# Binding the DUF7489 domain-containing protein from Catenulispora: worked problems with a nanobody

Target, the DUF7489 domain-containing protein from Catenulispora (possibly one domain of a longer chain): MFSLRRSHRNEAWEGMVVDKKRGMTDGSSMYFYLKVRVSDGSTKRVRVHRDLWKTLEDGDTVVKAAGAEPVKK

Starting binder, a nanobody: EVQLVESGGGLVQPGGSLRLSCAASGGTFSNSLVGWFRQAPGKEREFVAAIFTGSGTTAYADSVKGRFTISADNSKNTAYLQMNSLKPEDTAVYYCAKLRAKGRDDWGQGTLVTVSS

Predicted structure:
């Protein structure tokens, strides 16, 4: 589903949550993603850990430093 | 709907400084994404800087990092762009915007910055 996620590990960004989605792979693993509106006005899709995903609502701010996992702000 | 009014533009020599202001009325900047964008003649509008006023998190275009600083003063319902070490390529009309997760963004009328010797 989110085939480019590993190549984005070193990206940095900050944004507002627009949408949340979760699903399953064929191997019955769960995945969790956000659609975020970033500071330049564009939209990104990002995969996140369940723990972060569960804390977020539309409009919440999320920040990702390079080489780090996204965090709620 | 929030009305945004930019001010502080003008003519400045290369290496100089300007401080732009964006005052909001009919609403608030608190807990918002506020951005500065600019448009030079014949070019598309481009991102300059943004601040998430709730968290204080800032972001900058690479071309302005280290030279420009965005801030907000909630008591004055105003955002600022401090522009230092200005270059001729910074010449543009600068727009303030309140960006939304949903719905229409609010934009100011723009303020002209000219950097010329």
């Amino acid at each position: 589903m989110f085939s480019l996620r590993r190549s984005h590990r070193n990206e940095a960004w900050e944004g507002m949550v627009v949408d949340k989605k979760r699903g399953m792979t064929d191997g019955s693993s769960m995945y969790f993603y956000l659609k975020v509106r970033v500071s330049d006005g564009s939209t990104k899709r990002v995969r996140v850990h369940r723990d972060l995903w569960k804390t977020l609502e539309d409009g919440d701010t999320v920040v990702k430093a390079a080489g780090a996992e996204p965090v709620k702000k | 709907e929030v009305q945004l009014v930019e001010s502080g533009g003008g003519l400045v020599q290369p290496g100089g400084s300007l401080r732009l202001s964006c005052a909001a009325s009919g609403g608030t900047f608190s807990n918002s994404l506020v951005g500065w964008f600019r448009q030079a003649p014949g070019k598309e509008r481009e991102f300059v800087a943004a601040i998430f006023t709730g968290s204080g998190t800032t972001a900058y275009a690479d071309s302005v990092k280290g030279r420009f600083t965005i801030s907000a003063d909630n008591s004055k319902n105003t955002a600022y762009l401090q522009m230092n070490s200005l270059k001729p390529e910074d010449t543009a009309v600068y727009y303030c915007a309140k960006l939304r997760a949903k719905g229409r963004d609010d934009w100011g009328q723009g303020t002209l910055v000219t950097v010329s010797s």

Every structure and every effect described here is computed, judged from modelled interfaces, and none is measured by experiment.

## Round 1: S55N/L99R

Problem: Numbering runs straight along each chain. Ser55 sits in the binder's CDR2 and Leu99 in its CDR3. Thinking about S55N/L99R for the binder. Worth it?

Solution: Probably not; binding is predicted to fall by a large margin, and the starting design remains the best design so far. In that design, Leu99 lies against the target's Arg37, while Ser55 only grazes the target's Thr61 and Lys73. The variant has no reliable modelled pose, so its new contacts are unknown. A likely factor is charge: L99R brings a second positive side chain towards Arg37. The swaps come together, so neither can be blamed alone.

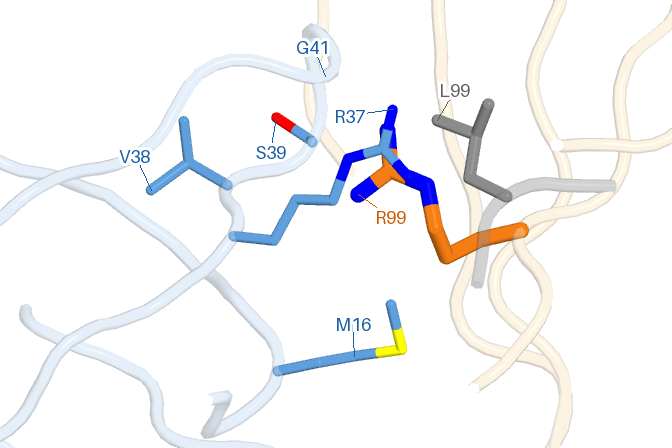
Close-up of L99R, with the old side chain in gray, the new one in orange and the target's residues, including Met16, Arg37 and Ser39, in blue. Throughout, dashed lines are the polar contacts of just the one model drawn; the discussion ignores those that don't recur across predictions.

## Round 2: S55W

Problem: Ser55, at the edge of the CDR2 contact, now becomes a large aromatic residue. How does the S55W variant bind the target compared with the best design so far?

Solution: It is predicted to bind more weakly, by a plain margin, so Ser55 stays. The serine makes only slight contact with the target's Thr61 and Lys73. Trp55 settles more fully against Lys73, yet the prediction still drops. Perhaps the bulk of the new side chain costs more than its one contact returns.

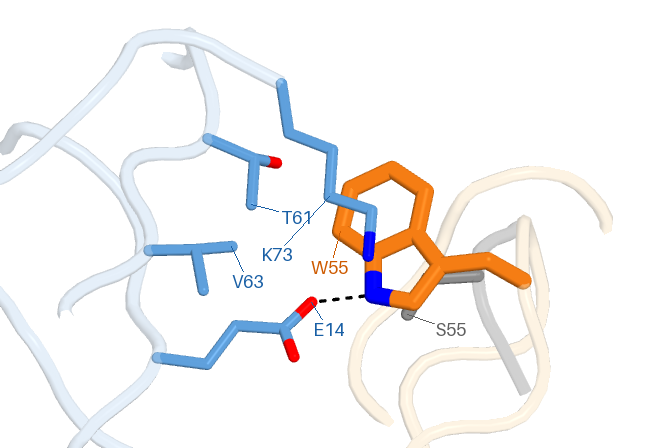
Close-up of S55W, with the target's Glu14, Thr61, Val63 and Lys73.

## Round 3: F52K/D105E

Problem: Phe52 is in the binder's CDR2 and Asp105 in its CDR3. Would F52K/D105E leave the binder binding the target any differently from the best design so far?

Solution: Yes, much more weakly, according to the prediction, and neither swap is kept. Phe52 has the widest reach of any binder side chain here, covering the target's Glu14, Gly15, Met16, Ser39 and Thr61. Asp105 forms a salt bridge with the target's Arg37. No dependable pose exists for the variant. F52K replaces an aromatic ring with a charged chain, a probable loss of packing, whereas D105E keeps the negative charge and only lengthens the side chain. The pair doesn't reveal how much each swap contributes.

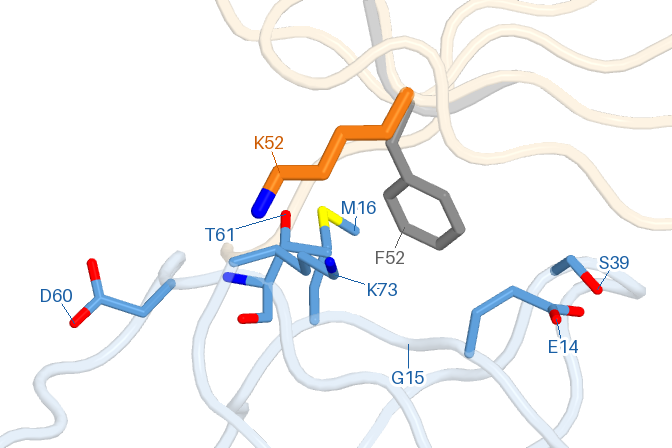
Close-up of F52K, with target residues including Glu14, Met16, Ser39 and Thr61.

## Round 4: L33M/F52I

Problem: Leu33 belongs to the binder's CDR1, and Phe52 is the broad CDR2 contact from the previous round. Both replacements are hydrophobic. Could I trouble you to assess whether L33M/F52I turns this binder into a better or a worse binder?

Solution: A much worse binder, by prediction; the best design so far keeps Leu33 and Phe52. Leu33 rests on the target's Met16, next to the patch covered by Phe52. The variant's pose can't be trusted, so the fate of these contacts is open. Both swaps preserve hydrophobic character, which suggests that greasiness alone doesn't satisfy this patch and that shape matters too. Which swap does the harm can't be told.

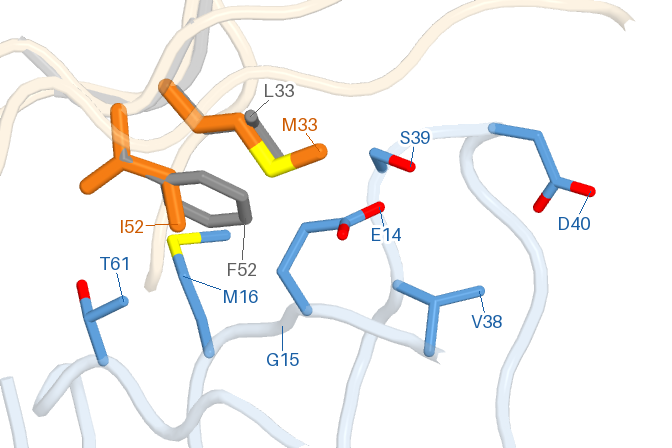
Close-up of L33M/F52I, with target residues including Glu14, Met16, Ser39 and Thr61.

## Round 5: F52M/T58D

Problem: Phe52 changes again, this time together with its CDR2 neighbour Thr58. Where does the F52M/T58D variant land relative to the best design so far?

Solution: Far below it, on the model's reckoning, so the design is unchanged. Phe52 loses its ring for a flexible, unbranched side chain. Thr58 has only a slight touch on the target's Glu14, and T58D places a negative charge near that negative residue, where repulsion is plausible. The model offers no confident placement of the variant, and the result belongs to the pair.

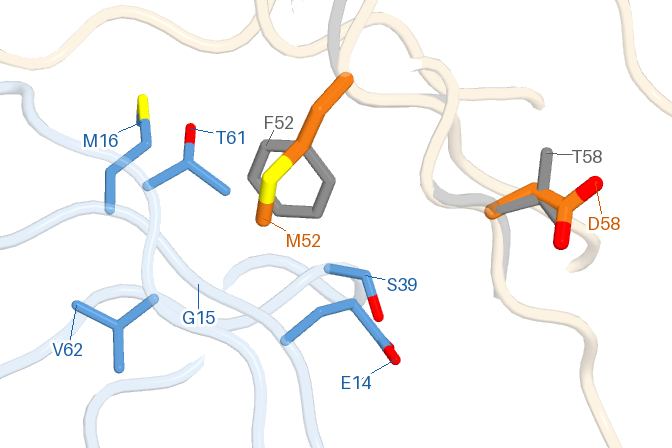
Close-up of F52M/T58D, with target residues including Glu14, Met16, Ser39 and Thr61.

## Round 6: L99Q

Problem: Leu99 in CDR3 is swapped by itself, for a polar side chain of similar length. Thinking about L99Q for the binder. Worth it?

Solution: Probably not; binding is predicted to fall, though less drastically than in the round before. Leu99 stays. Here the pose is clear: Gln99 still lies along the target's Arg37, and its side chain adds a hydrogen bond to the backbone of the target's Ser39. On contacts alone this looks like a gain, so they don't explain the drop. One possibility is that burying a polar side chain costs more than the new bond repays.

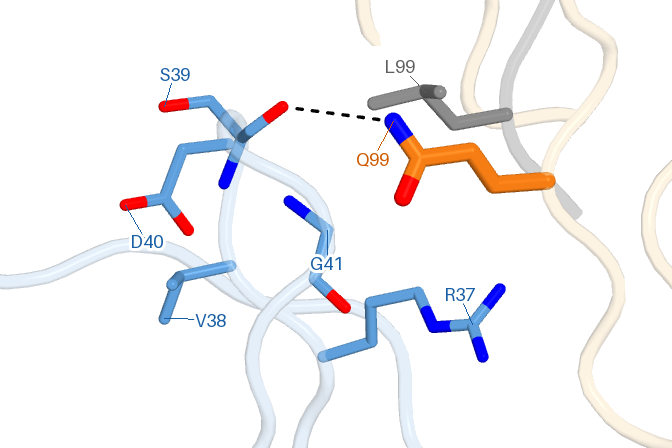
Close-up of L99Q, with the target's Arg37, Val38, Ser39, Asp40 and Gly41.

## Round 7: S55Q

Problem: Ser55 in CDR2 is exchanged for a longer polar residue. How does the S55Q variant bind the target compared with the best design so far?

Solution: More weakly, the prediction says, by a plain margin, and the serine is retained. Ser55 merely brushes the target's Thr61 and Lys73, so little contact is at stake. The modelled pose of the variant is too uncertain to show what Gln55 does. Since Gln55 is polar like serine, its greater size is the likelier problem, in keeping with S55W.

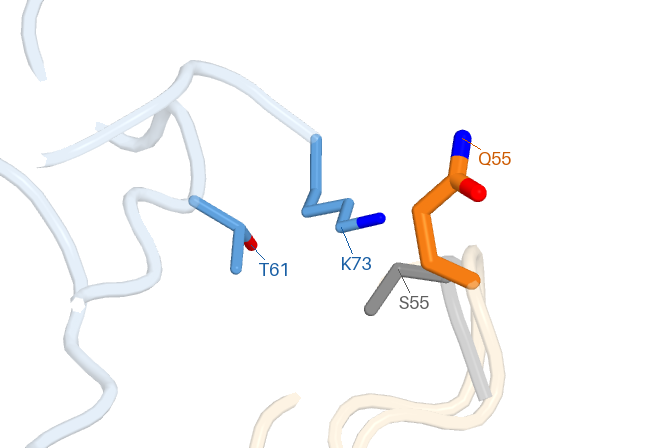
Close-up of S55Q, with the target's Thr61 and Lys73.

## Round 8: L99D

Problem: Leu99 faces the target's positively charged Arg37, and the replacement is negatively charged. Would L99D leave the binder binding the target any differently from the best design so far?

Solution: Yes, far more weakly, as modelled, and Leu99 remains in place. An opposite charge beside Arg37 might seem attractive, but the variant yields no pose worth relying on, so no salt bridge can be claimed. The likely loss is the hydrophobic surface that leucine provides, which a short charged side chain can't replace.

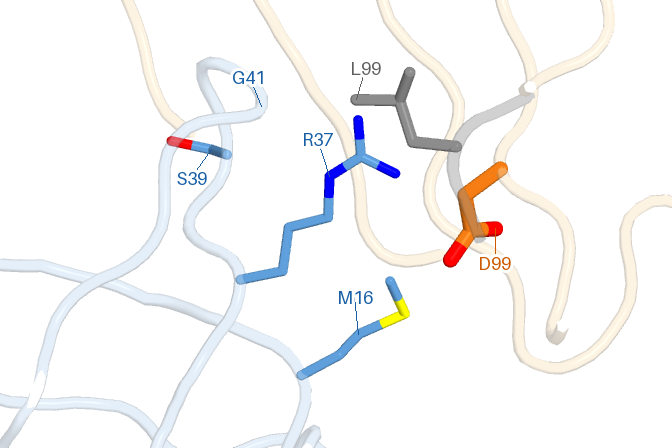
Close-up of L99D, with the target's Met16, Arg37, Ser39 and Gly41.

## Round 9: A101V

Problem: Ala101, in the middle of the binder's CDR3, makes only light contact with the target's Met16, Val17, Val18 and Gly59. Could I trouble you to assess whether A101V turns this binder into a better or a worse binder?

Solution: A better binder, by prediction, and A101V is carried forward. Val101 now presses on the target's Met16, Val18 and Asp58. Elsewhere, the binder's Ser55 gains a hydrogen bond to Thr61 and packs against it, while the binder's Lys102 loses its salt bridge with Asp58. The larger hydrophobic side chain probably fills space that alanine leaves open beside Met16 and Val18.

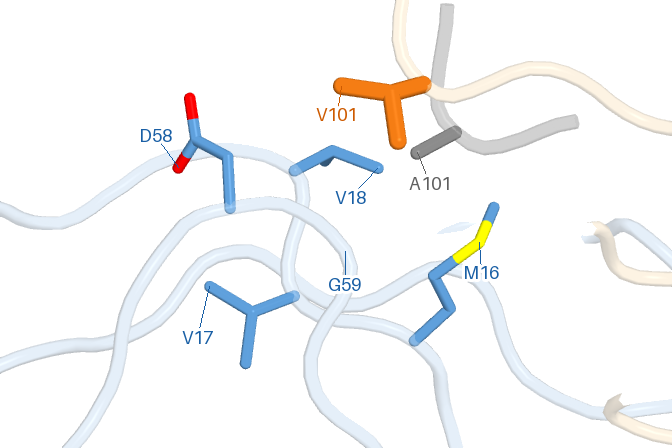
Close-up of A101V, with the target's Met16, Val17, Val18, Asp58 and Gly59.

## Round 10: V101M

Problem: The best design so far now has Val101 in CDR3, and the swap makes that side chain longer. Where does the V101M variant land relative to it?

Solution: Above it, the model predicts, so Met101 replaces Val101 in the best design so far. Met101 keeps the contacts with the target's Met16, Val18 and Asp58 and adds Gly59. The binder's Leu33 also comes to rest on Arg37. As with A101V, extra hydrophobic reach at this position seems to be what helps.

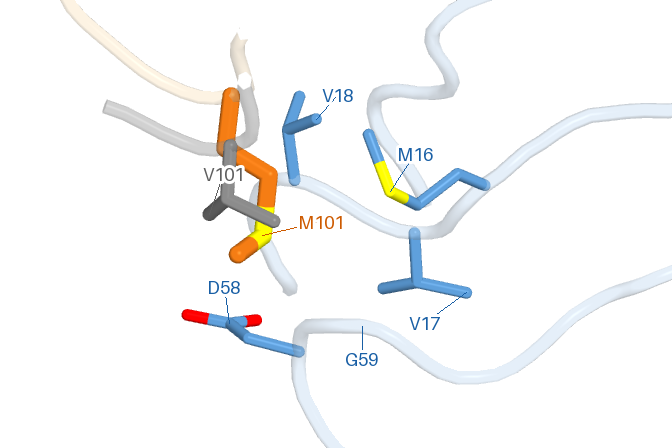
Close-up of V101M, with the target's Met16, Val17, Val18, Asp58 and Gly59.

## Round 11: T57L/L99V

Problem: Thr57 in CDR2 packs on the target's Glu14 and Thr61, and Leu99 in CDR3 on Arg37. Thinking about T57L/L99V for the binder. Worth it?

Solution: Probably, yes. A gain in binding is predicted, and both swaps are carried forward. Leu57 keeps its contact with Glu14 but not the one with Thr61; Val99 stays on Arg37 and also reaches Met16. There are losses: the backbone of the binder's Arg100 gives up its hydrogen bond to Arg37, and Met101 no longer packs on Gly59. Added hydrophobic contact with Met16 may outweigh these, but the two swaps can't be credited separately.

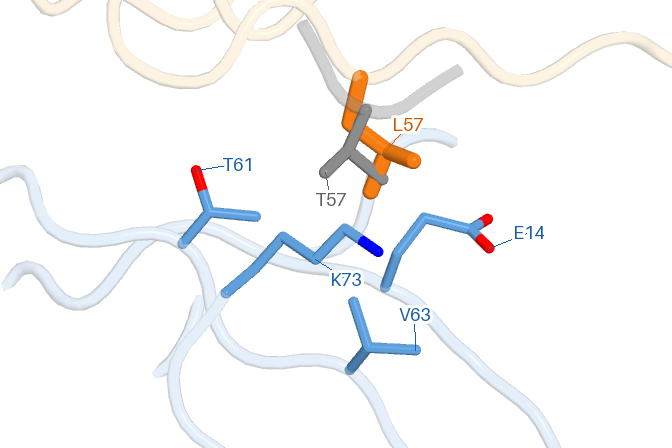
Close-up of T57L, with the target's Glu14, Thr61, Val63 and Lys73.

## Round 12: F52N

Problem: Phe52 is still the broadest CDR2 contact, and here it alone is exchanged for a small polar residue. How does the F52N variant bind the target compared with the best design so far?

Solution: Far more weakly, in the prediction, and Phe52 stays. The ring covers the target's Glu14, Gly15, Met16, Ser39 and Thr61, and no convincing pose shows Asn52 taking over. Asparagine is both smaller and more polar, so much of that packing is presumably lost. With nothing else altered, the predicted drop belongs to this swap.

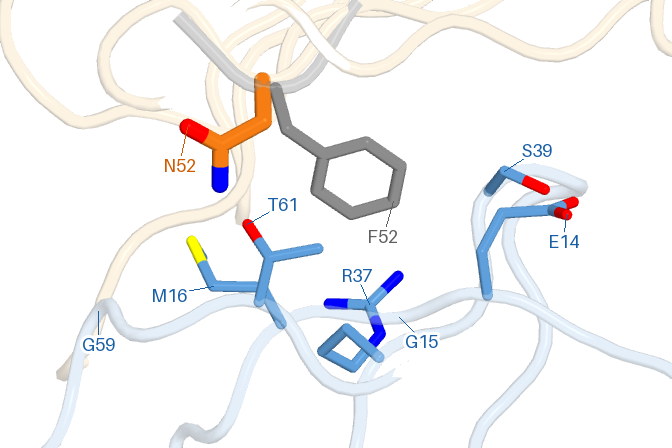
Close-up of F52N, with target residues including Glu14, Met16, Ser39 and Thr61.

## Round 13: S32P/L57Q

Problem: Ser32 in CDR1 lightly touches the target's Met16, and Leu57 in CDR2 packs on Glu14. Would S32P/L57Q leave the binder binding the target any differently from the best design so far?

Solution: Yes, much more weakly, it is predicted, so both residues are kept. The variant can't be placed with confidence. Proline restricts the backbone, which could disturb the CDR1 loop, while L57Q trades a hydrophobic side chain for a polar one. Either might contribute, and the pair leaves the question unsettled.

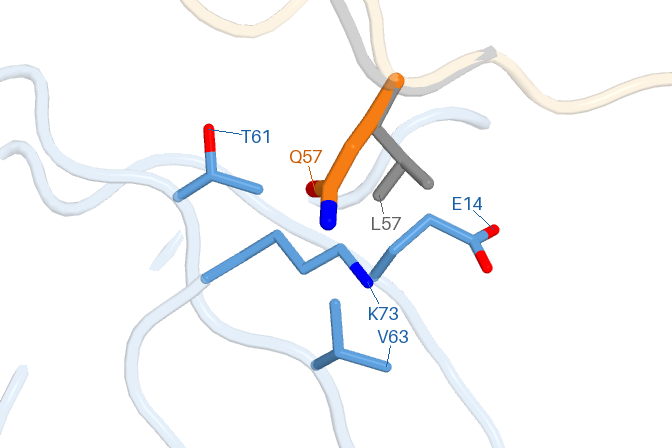
Close-up of L57Q, with the target's Glu14, Thr61, Val63 and Lys73.

## Round 14: D105Y

Problem: Asp105 in CDR3 holds a salt bridge with the target's Arg37. Could I trouble you to assess whether D105Y turns this binder into a better or a worse binder?

Solution: A much worse binder, by prediction; Asp105 is retained. Tyrosine is large and uncharged, so it can't form a salt bridge with Arg37, and the model finds no sure pose for it. Loss of the negative charge is the simplest explanation, though the added bulk may matter as well. This time the swap stands alone.

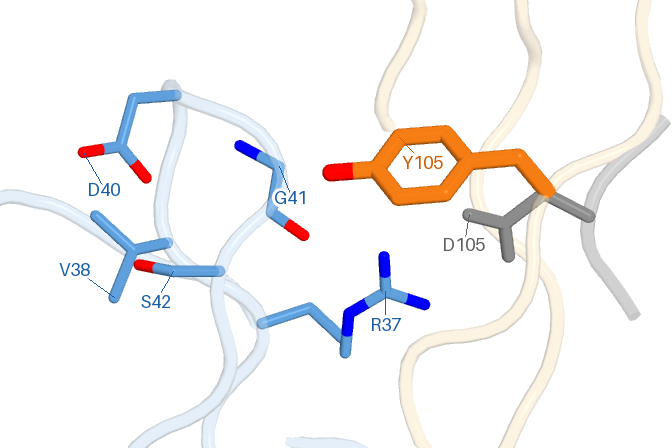
Close-up of D105Y, with target residues including Arg37, Val38 and Asp40.

## Round 15: F52M

Problem: F52M appeared earlier beside T58D, and now it is tried by itself. Where does the F52M variant land relative to the best design so far?

Solution: Far below it, as computed, and Phe52 remains. No trustworthy pose shows which of the contacts with the target's Glu14, Gly15, Met16, Ser39 and Thr61 survive. Methionine is hydrophobic and fairly large, so the likely missing feature is the aromatic ring. In this design, F52M needs no partner to do harm.

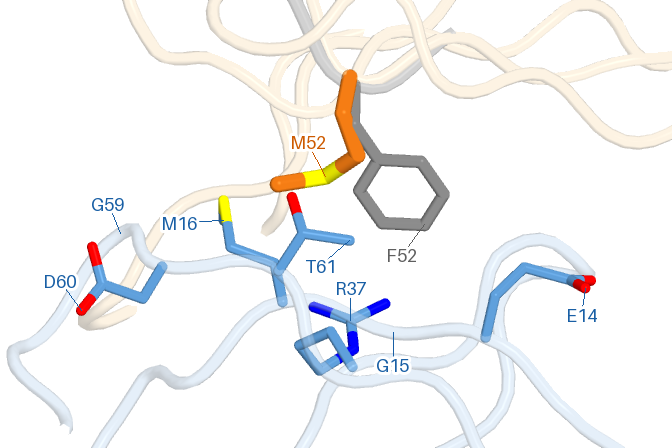
Close-up of F52M, with target residues including Glu14, Met16, Arg37 and Thr61.

## Round 16: L57G/D105P

Problem: Leu57 packs on the target's Glu14, and Asp105 is salt-bridged to Arg37. Thinking about L57G/D105P for the binder. Worth it?

Solution: Probably not; binding is predicted to fall steeply, and the design stands as it was. Glycine has no side chain to offer Glu14, and proline has no charge to offer Arg37. The pose is unreliable, so these losses are expected rather than seen, and their shares can't be separated.

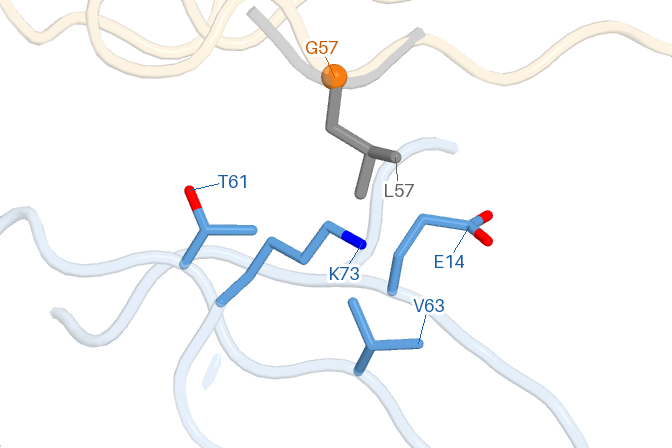
Close-up of L57G, with the target's Glu14, Thr61, Val63 and Lys73.

## Round 17: S55Y/D105T

Problem: In the best design so far, Ser55 hydrogen-bonds to the target's Thr61, and Asp105 keeps its salt bridge with Arg37. How does the S55Y/D105T variant bind the target compared with that design?

Solution: Much more weakly, according to the model, so both residues stay. Threonine is close to aspartate in size but carries no charge, so the salt bridge can't persist. S55Y puts a bulky ring where a small residue sits. The variant has no firm pose, and the blame remains shared.

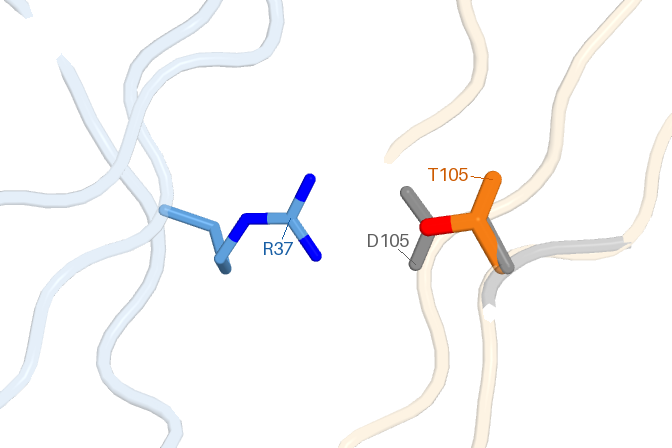
Close-up of D105T, with the target's Arg37.

## Round 18: V99Q

Problem: Position 99 in CDR3 now holds valine, which packs on the target's Met16 and Arg37. Would V99Q leave the binder binding the target any differently from the best design so far?

Solution: Yes, far more weakly, in the prediction, and Val99 is kept. Gln99 packs on Arg37 and hydrogen-bonds to it, and the backbone of the binder's Arg100 regains its own hydrogen bond to Arg37. What disappears is the contact with Met16. Two added hydrogen bonds don't rescue the variant, which suggests that hydrophobic contact counts for more here.

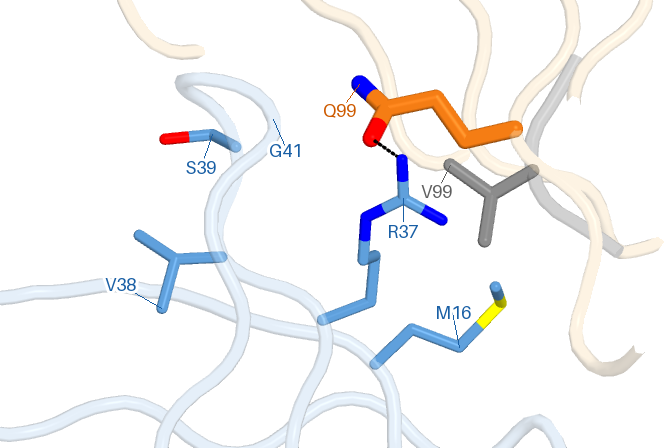
Close-up of V99Q, with target residues including Met16, Arg37 and Ser39.

## Round 19: S32G

Problem: Ser32 in CDR1 is reduced to glycine, with no other change. Could I trouble you to assess whether S32G turns this binder into a better or a worse binder?

Solution: Neither; it is predicted to stay comparable, and the best design so far is left as it is. Ser32 barely meets the target's Met16, and Gly32 does much the same. The serine side chain seems to contribute little.

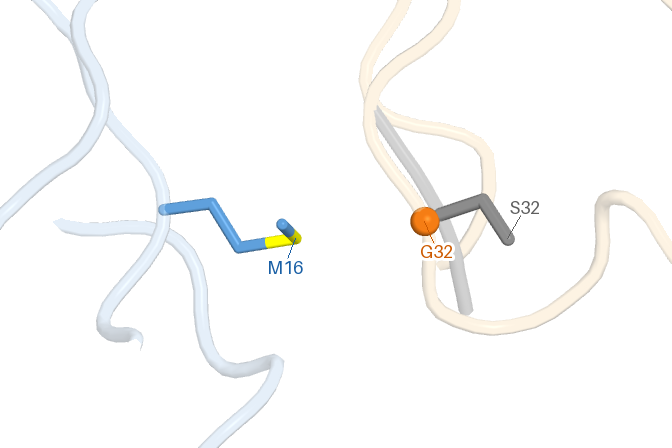
Close-up of S32G, with the target's Met16.

## The best design overall

The best design overall is the one reached in round 11. It differs from the starting binder by T57L/L99V/A101M and is predicted to bind far better.

Final binder: EVQLVESGGGLVQPGGSLRLSCAASGGTFSNSLVGWFRQAPGKEREFVAAIFTGSGLTAYADSVKGRFTISADNSKNTAYLQMNSLKPEDTAVYYCAKVRMKGRDDWGQGTLVTVSS

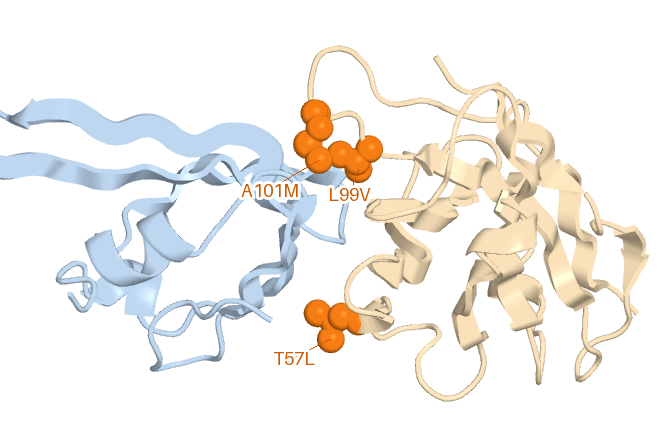
The whole final complex, with the target in pale blue, the binder in pale orange and the side chains that differ from the start as orange spheres.

## What this target wants from a binder

The predictions favor a hydrophobic centre flanked by one well-placed negative charge. In CDR2, position 52 calls for phenylalanine, spread over the target's Glu14, Gly15, Met16, Ser39 and Thr61. Methionine and asparagine each fail there alone, and lysine and isoleucine fail in pairs, so neither polar nor merely greasy substitutes are favored.

In CDR3, position 101 rewards larger hydrophobic side chains against Met16 and Val18: valine improves on alanine, and methionine on valine. Position 99 also favors a hydrophobic residue. Glutamine loses there in two backgrounds despite new hydrogen bonds, and aspartate loses heavily. Valine arrives only alongside T57L, so its own merit, like that of Leu57 over Glu14, is unproven.

Position 105 favors aspartate, paired with Arg37. Tyrosine fails alone; threonine, proline and even glutamate fail only in company, so the verdict on those is less certain. Position 55 favors small serine, since tryptophan and glutamine both lose as single swaps.

Position 32 tolerates glycine, while proline is tested only in a losing pair. Leu33 touches Met16, Arg37 and Ser39 in the final model, but its one replacement comes with F52I, so its importance remains open.

Above all, avoid trading hydrophobic packing around Met16 for extra hydrogen bonds, and avoid giving up the negative charge that meets Arg37.